This site on the DUF6881 domain-containing protein from Chitinophaga asks a binder to cover aromatic and aliphatic side chains that are interspersed with acidic groups, serines and exposed backbone. Burying the nonpolar surface must be balanced against giving the polar atoms hydrogen-bond partners.

The target sequence: MEYLKISWLHRFEDQPIFLYSEIDNQRFENRKIEIYEDGSFGIANCNFHFGGTALSDLVMPEIADISGDKQFFPELITQAEFELIWNQYYYFLS

The starting binder, a helical miniprotein of 83 residues: NDGLSAIEQHLRQSFPDPARRRMAFFKDLFEVLQTQVAQRNPFAESRLDFLIENAEKEKDPEARAILERARALREEHRRLMAQ

Folding the sequences together gives this model.
């Protein structure tokens, strides 16, 4: 698994400002978190979705391709960092 | 392609109608809170306040309907927690 945080630099209220993705070795999403400026959020895995968030069917672009668009700042994160964020939002729903 | 970068296409495929995302959030959160109130979950109070505050900003009749239901659910939660 690869763990990706994408910061999205924009002024749109209907788009996330942070995206977190757990990506398999074929670069398909396994889990996803989308965070909005107003504090609303979405999460998804293969069996569960919340807040209008769903896993993409498309291959996640390589980091170099993502950063080629100046709106996006991708960074690799650790599994531990991803789990902290996932558990924070998942437990909010419990 | 339609002029979108690869990452933009990836994002648009997973949520093709961002305007409907906000309503999905309100509906999904309300359903979760119904369960938490039934369980007398004390954390439901702040979560209900969050939903109500966000829904109050909307003019959409669907959002206004969720707002009224959330206010009623908050009163029910307060009543259950006072027992």
């Amino acid at each position: 698994m690869e763990y990706l945080k994408i910061s999205w630099l924009h002024r749109f209220e209907d788009q996330p400002i942070f995206l977190y993705s757990e990506i398999d070795n074929q670069r398909f999403e396994n889990r996803k978190i989308e965070i909005y400026e107003d504090g609303s959020f979405g999460i998804a895995n293969c069996n569960f979705h919340f807040g209008g968030t769903a896993l993409s069917d498309l291959v996640m672009p390589e980091i170099a391709d993502i950063s080629g668009d100046k709106q996006f700042f991708p960074e690799l994160i650790t599994q531990a960092e991803f789990e902290l964020i996932w558990n924070q939002y998942y437990y909010f729903l419990s | 392609n339609d002029g979108l970068s690869a990452i933009e296409q990836h994002l648009r495929q997973s949520f093709p109608d961002p305007a409907r995302r906000r309503m999905a959030f309100f509906k999904d959160l309300f359903e979760v809170l119904q369960t938490q109130v039934a369980q007398r979950n004390p954390f439901a109070e702040s979560r209900l306040d969050f939903l109500i505050e966000n829904a109050e900003k909307e003019k959409d009749p669907e959002a206004r309907a969720i707002l009224e239901r959330a206010r009623a659910l908050r009163e029910e939660h307060r009543r259950l927690m006072a027992q």

All structures here are models, and all effects on binding are computed from them rather than measured. Each trial edits the binder and is compared with the reference, the best design up to that point.

Trial 1 makes Arg21→Leu in helix 2, where the arginine lies against target Tyr36 and hydrogen-bonds to target Ser40. The variant is predicted to bind more weakly. Leucine gives up both partners and touches only target Gly52, probably because it lacks arginine's reach and polar tip. The starting design remains the reference.

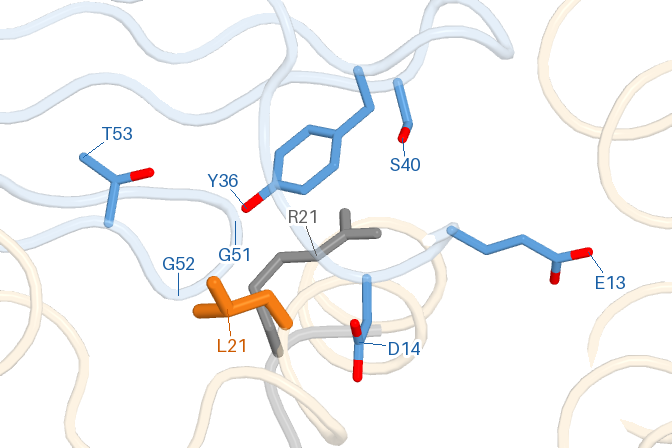
Arg21→Leu near target Tyr36, Ser40 and Gly52, with the old side chain gray, the new one orange and target residues blue. Only one of the repeated predictions is pictured each time, with dashes for its possible hydrogen bonds; some don't hold up in repeat predictions, and the text doesn't count them.

Trial 2 combines His10→Tyr + Phe43→Arg + Asn54→Arg. His10, in helix 1, rests on target Glu29, Ser56, Leu58, Met60 and Pro61, with hydrogen bonds to Ser56 and the Leu58 backbone. In helix 3, Phe43 has no lasting contact and Asn54 grazes target Asp38. The calculation favors the combination, which becomes the reference. Tyr10 trades the old hydrogen bonds for one to target Glu29 and extends its packing to target Val59. Arg43 hydrogen-bonds to target Tyr91, and Arg54 to the backbone of target Asp38. Longer side chains with polar ends plausibly suit this mixed surface, but no single edit can be credited.

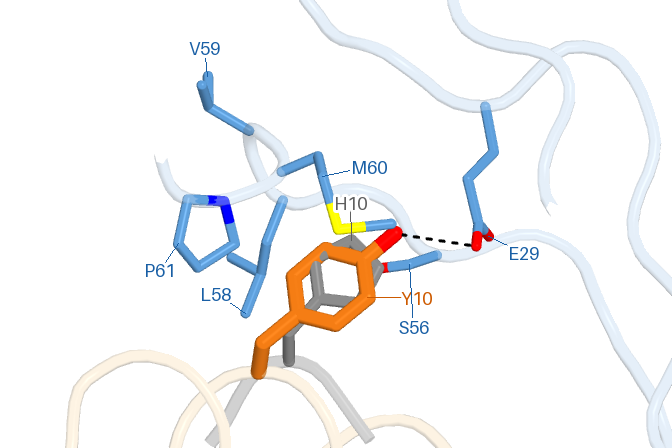
His10→Tyr among target Glu29, Ser56, Leu58, Val59, Met60 and Pro61.

Trial 3 makes Ile7→Leu + Leu29→Ile + Phe50→Leu, one edit in each of helices 1, 2 and 3. Ile7 touches target Ile66, Asp69 and Phe72; Leu29 touches target Phe50 and Phe92; the binder's own Phe50 touches target Gly39 and Phe92. Together the edits are predicted to diminish binding and are dropped. Leu7 exchanges target Asp69 for Ile6, and Ile29 keeps the same partners, while Leu50 only brushes target Phe92. Losing the ring at binder position 50 is a plausible cause, though it is not tested alone.

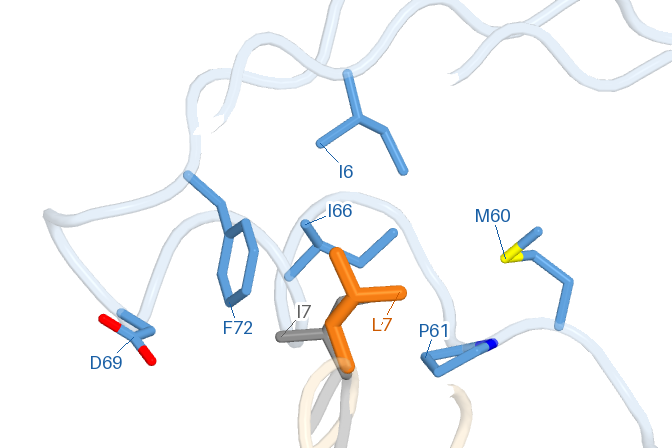
Ile7→Leu beside target Ile6, Ile66, Asp69 and Phe72.

Trial 4 makes Met23→Leu at a helix 2 position with no consistent target contact. Predicted binding is essentially unchanged. Leucine also stays clear of the target, as fits a position outside the interface, and the reference keeps methionine.

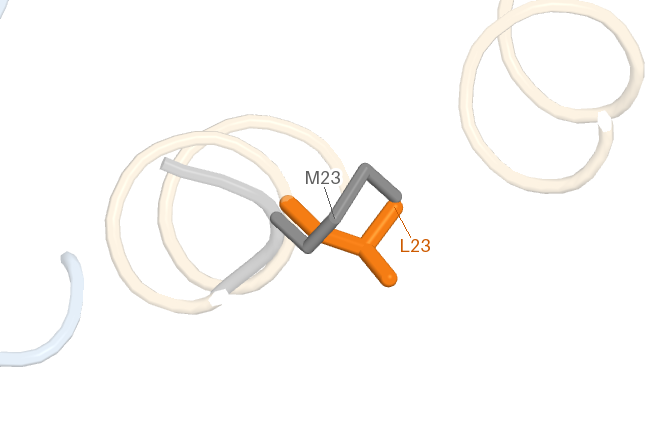
Met23→Leu, with no target residue near enough to be drawn.

Trial 5 makes Val32→Thr in helix 2, where valine sits against target Leu93. The calculation shows no real preference. Threonine, branched like valine and similar in size, keeps that contact, so shape may be enough here. The edit is not retained.

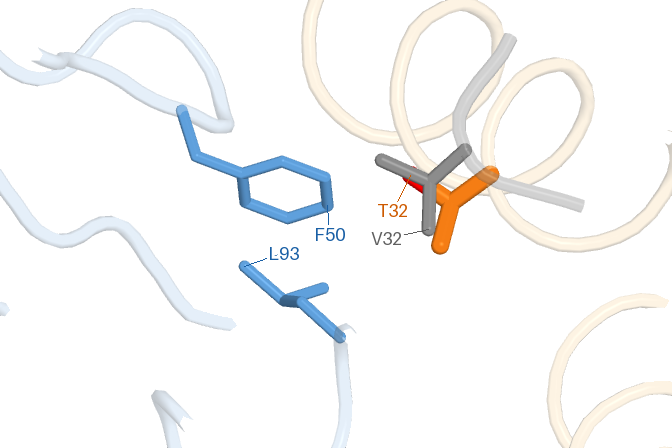
Val32→Thr near target Phe50 and Leu93.

Trial 6 makes Asp28→Arg in helix 2. The aspartate leans on target Phe50 and hydrogen-bonds to the backbone of target Gly51. This design is predicted to bind far more weakly and is discarded. No reliable bound arrangement emerges, so its contacts cannot be read. A carboxylate can accept a hydrogen bond from a backbone amide, whereas arginine is a much longer donor, and that mismatch may be the cause.

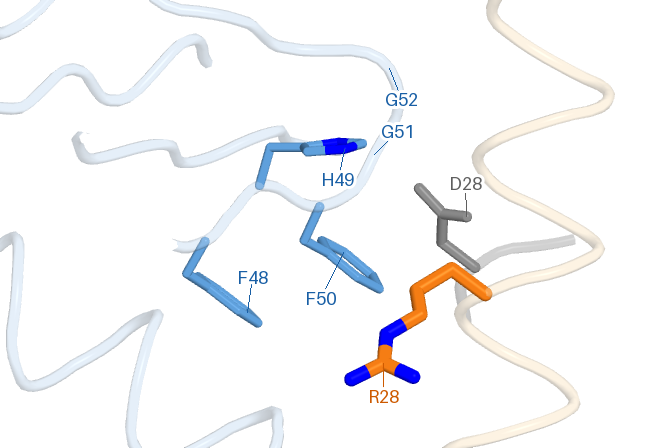
Asp28→Arg beside target Phe50, Gly51 and Gly52.

Trial 7 makes Phe25→Leu, replacing a helix 2 ring that spans target Ser40, Phe41, Phe50 and Gly51. The edit is disfavored by the calculation, and phenylalanine stays. Leucine still reaches target Phe50 and Gly51 but loses Ser40 and Phe41, suggesting that this patch needs a broad, flat side chain to cover it.

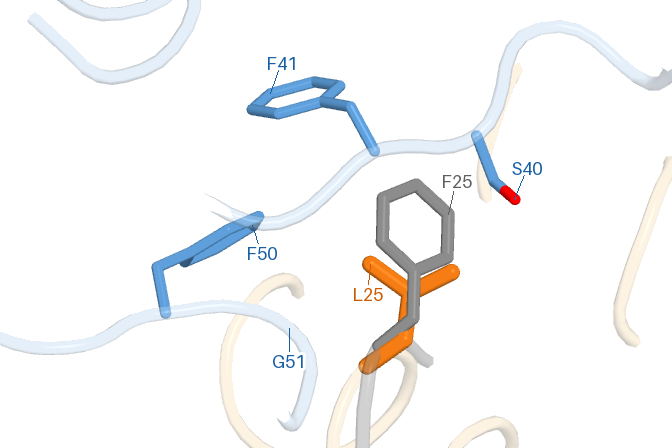
Phe25→Leu against target Ser40, Phe41, Phe50 and Gly51.

Trial 8 makes Ser14→Ala in helix 1, removing a hydroxyl that hydrogen-bonds to target Lys32. Binding is predicted to stay about level, and the reference stands. Alanine makes only glancing contact with that lysine, so the hydrogen bond seems to be worth little, perhaps because water can replace it.

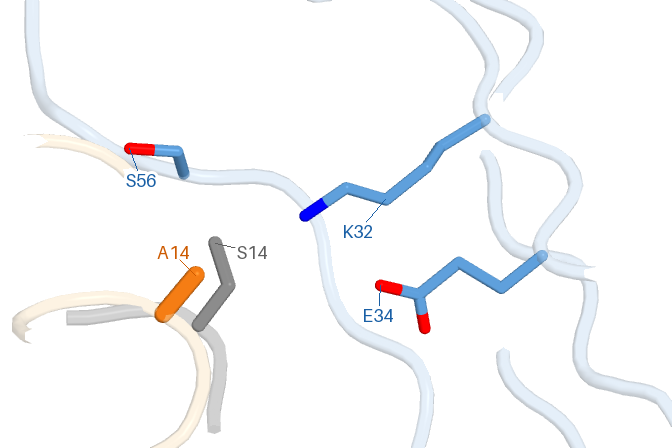
Ser14→Ala near target Lys32, Glu34 and Ser56.

Trial 9 makes Ile7→Phe, where the helix 1 isoleucine contacts target Ile66, Asp69 and Phe72. The edit is predicted to boost binding and joins the reference. The ring keeps target Ile66 and Phe72, leaves Asp69, and adds Ile6, Met60 and Pro61. It likely fills a nonpolar pocket that isoleucine only partly occupies.

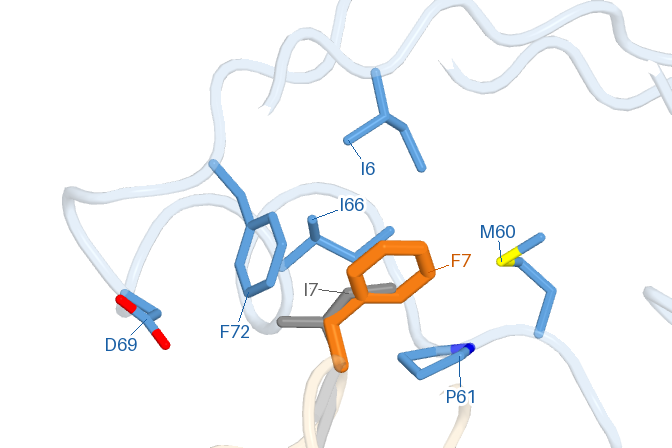
Ile7→Phe among target Ile6, Met60, Pro61, Ile66 and Phe72.

Trial 10 repeats Val32→Thr on the new reference, in which valine touches target Phe50 as well as Leu93. Again the predicted binding hardly moves. Threonine holds target Leu93 and lets go of Phe50, suggesting that the latter contact is marginal. Valine remains.

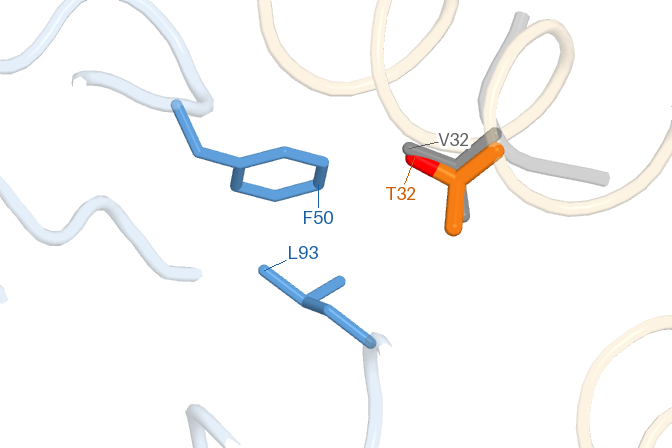
Val32→Thr alongside target Phe50 and Leu93.

Trial 11 combines Arg21→Leu + Phe25→Tyr + Arg47→Leu. Here Arg21 forms a salt bridge with target Glu34 and a hydrogen bond with target Tyr36, and Phe25 covers target Ser40, Phe41 and Phe50. Arg47, in helix 3, lies on target Phe92 and hydrogen-bonds to the backbone of target Tyr91, Phe92 and Ser94. The calculation strongly disfavors the set, and none of it is kept. Tyr25 preserves the ring's contacts and adds target Gly51, but Leu21 touches only target Gly52 and Leu47 only target Phe92. Losing both arginines' polar bonds is the likeliest cost, although the tyrosine hydroxyl cannot be excluded.

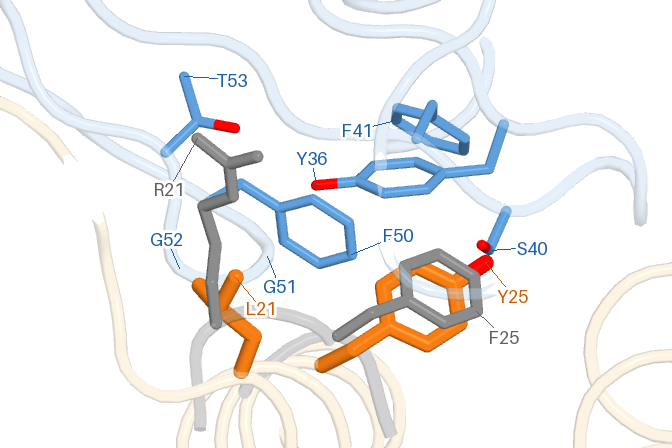
Phe25→Tyr + Arg21→Leu near target Tyr36, Ser40, Phe41, Phe50 and Gly52.

Trial 12 makes Phe15→Leu in the loop between helices 1 and 2, where the ring lies on target Thr53 and Ala54. The variant is predicted to bind more tightly and becomes the reference. Leucine settles against target Trp8 and Pro16 instead, and the binder's neighboring Pro16 now meets target Gly52. The smaller side chain apparently finds a better nonpolar seat, enough to offset the salt bridges lost from binder Arg21 and Arg22.

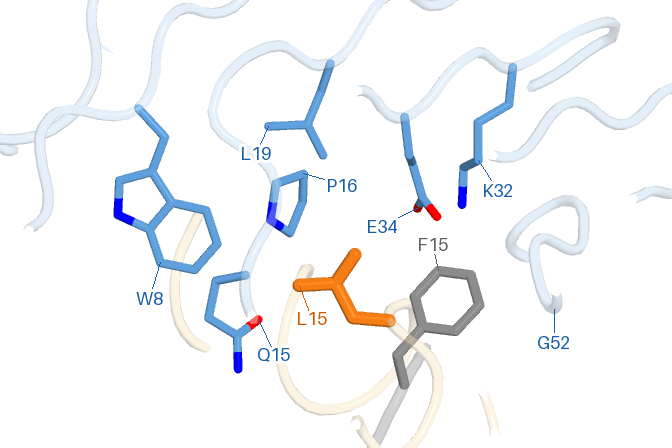
Phe15→Leu near target Trp8, Pro16, Leu19 and Gly52.

Trial 13 combines Arg21→Val + Phe25→Leu + Arg43→Glu. Arg21 now rests on target Tyr36 and hydrogen-bonds to target Ser40, Phe25 covers target Ser40, Phe41, Phe50 and Gly51, and Arg43 no longer has a stable partner. Weaker binding is predicted, so the reference holds. Val21 merely skims target Tyr36, Gly51 and Gly52, Leu25 misses target Phe41, and Glu43 makes no lasting contact. Shortening the helix 2 side chains probably explains the result, consistent with trials 1 and 7.

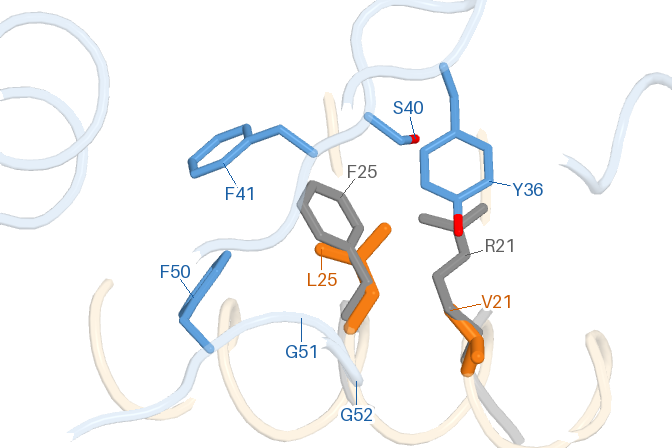
Phe25→Leu + Arg21→Val beside target Tyr36, Ser40, Phe41, Phe50 and Gly51.

Trial 14 combines Phe7→Tyr + Ser14→Leu + Arg21→Asn. Phe7 occupies the pocket of target Ile6, Met60, Pro61, Ile66 and Phe72. Ser14 hydrogen-bonds to target Ser56, and Arg21 engages target Tyr36 and Ser40. These edits are predicted to diminish binding sharply and are set aside. Tyr7 touches only target Asp69 and Phe72, Leu14 leans on target Lys32, and Asn21 hydrogen-bonds to target Tyr36 and touches Gly52. The nonpolar pocket may reject a hydroxyl and displace the ring, though the other edits could share the blame.

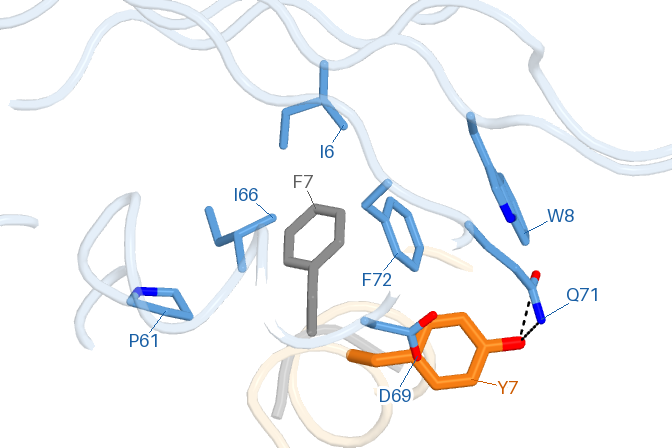
Phe7→Tyr near target Ile6, Pro61, Ile66, Asp69 and Phe72.

Trial 15 combines Ser5→Lys + Tyr10→Trp + Arg21→Val. Ser5, just before helix 1, hydrogen-bonds to target Asp69. Tyr10 hydrogen-bonds to target Glu29 and lies along target Ser56 and Leu58 through Pro61, while Arg21 engages target Tyr36 and Ser40. The result is disfavored by the calculation and not carried forward. Lys5 finds no steady partner despite the nearby acid, and Val21 keeps only target Tyr36. Trp10 packs broadly, reaching target Lys32, and hydrogen-bonds to target Ser56 and the Leu58 backbone instead of Glu29. The polar bonds lost at positions 5 and 21 may be responsible, leaving tryptophan's own effect unresolved.

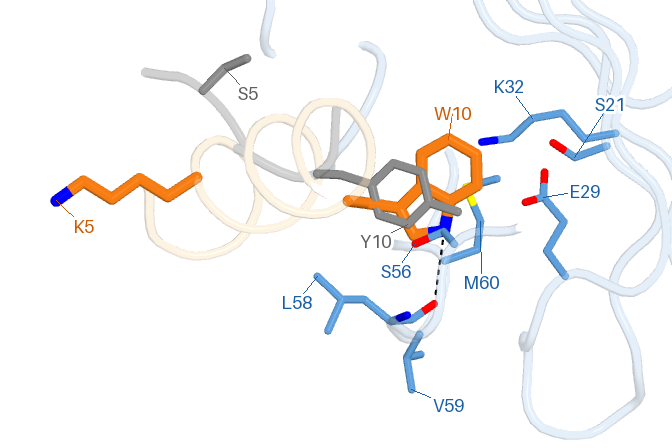
Tyr10→Trp + Ser5→Lys, with target Glu29, Lys32, Ser56, Leu58 and Met60.

Trial 16 makes Phe25→Pro, removing the aromatic ring from target Ser40, Phe41, Phe50 and Gly51. The design is predicted to bind much more weakly, and the reference is unchanged. Proline scarcely reaches target Phe50 and Gly51. Besides uncovering the patch, it lacks a backbone amide hydrogen and may distort helix 2.

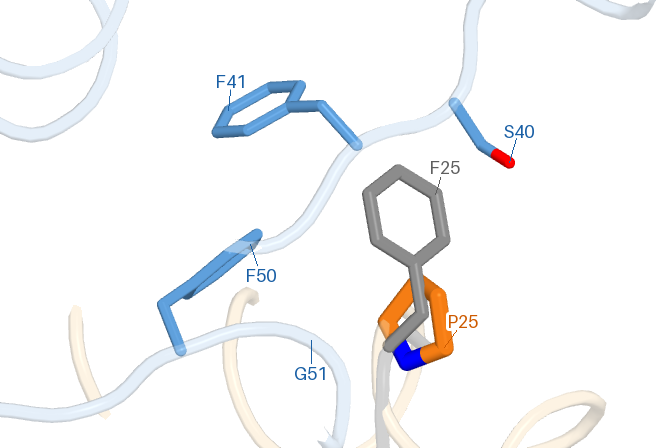
Phe25→Pro facing target Ser40, Phe41, Phe50 and Gly51.

Trial 17 combines Ser14→Arg + Phe25→Met + Arg43→Lys. Ser14 hydrogen-bonds to target Ser56, Phe25 covers the patch around target Phe41 and Phe50, and Arg43 has no persistent contact. The combination is predicted to diminish binding and is dropped. Arg14 gains a salt bridge with target Asp57 and a hydrogen bond to the target Leu55 backbone, while Lys43 remains unengaged. Met25 keeps target Ser40 and Gly51 but loses both phenylalanines, which probably outweighs the new polar contacts.

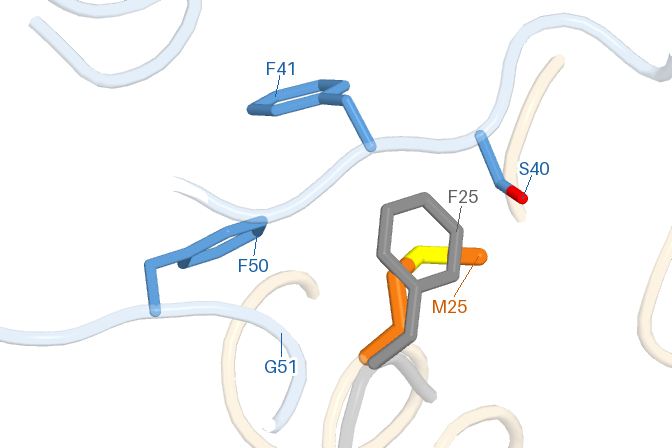
Phe25→Met near target Ser40, Phe41, Phe50 and Gly51.

The best design is the reference from trial 12, carrying Ile7→Phe + His10→Tyr + Phe15→Leu + Phe43→Arg + Asn54→Arg. It is predicted to bind far more tightly than the starting design, and its interface is modelled with confidence.

Its sequence: NDGLSAFEQYLRQSLPDPARRRMAFFKDLFEVLQTQVAQRNPRAESRLDFLIERAEKEKDPEARAILERARALREEHRRLMAQ

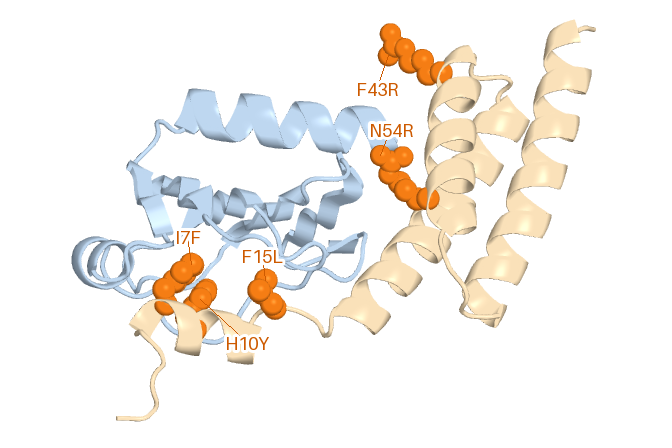
The whole final complex, with the target pale blue, the binder pale orange and side chains that differ from the start as orange spheres.

The predictions favor nonpolar side chains matched to each patch: phenylalanine at binder position 7 for the pocket around target Ile66 and Phe72, leucine at 15 against target Trp8 and Pro16, and phenylalanine at 25 across target Phe41 and Phe50. They also favor keeping Arg21, long and polar, by target Tyr36 and Ser40, and Asp28, short and acidic, at the target Gly51 backbone. Binder Ser5, Tyr10, Arg47, Phe50 and Arg54 appear useful too, but that evidence comes only from combined edits. Leucine at 23, threonine at 32 and alanine at 14 are tolerated, and Arg43 has no steady contact in the final model. The calculation argues against leucine at 21, a nonaromatic residue at 25, especially proline, arginine at 28 and, less certainly, a ring hydroxyl at 7.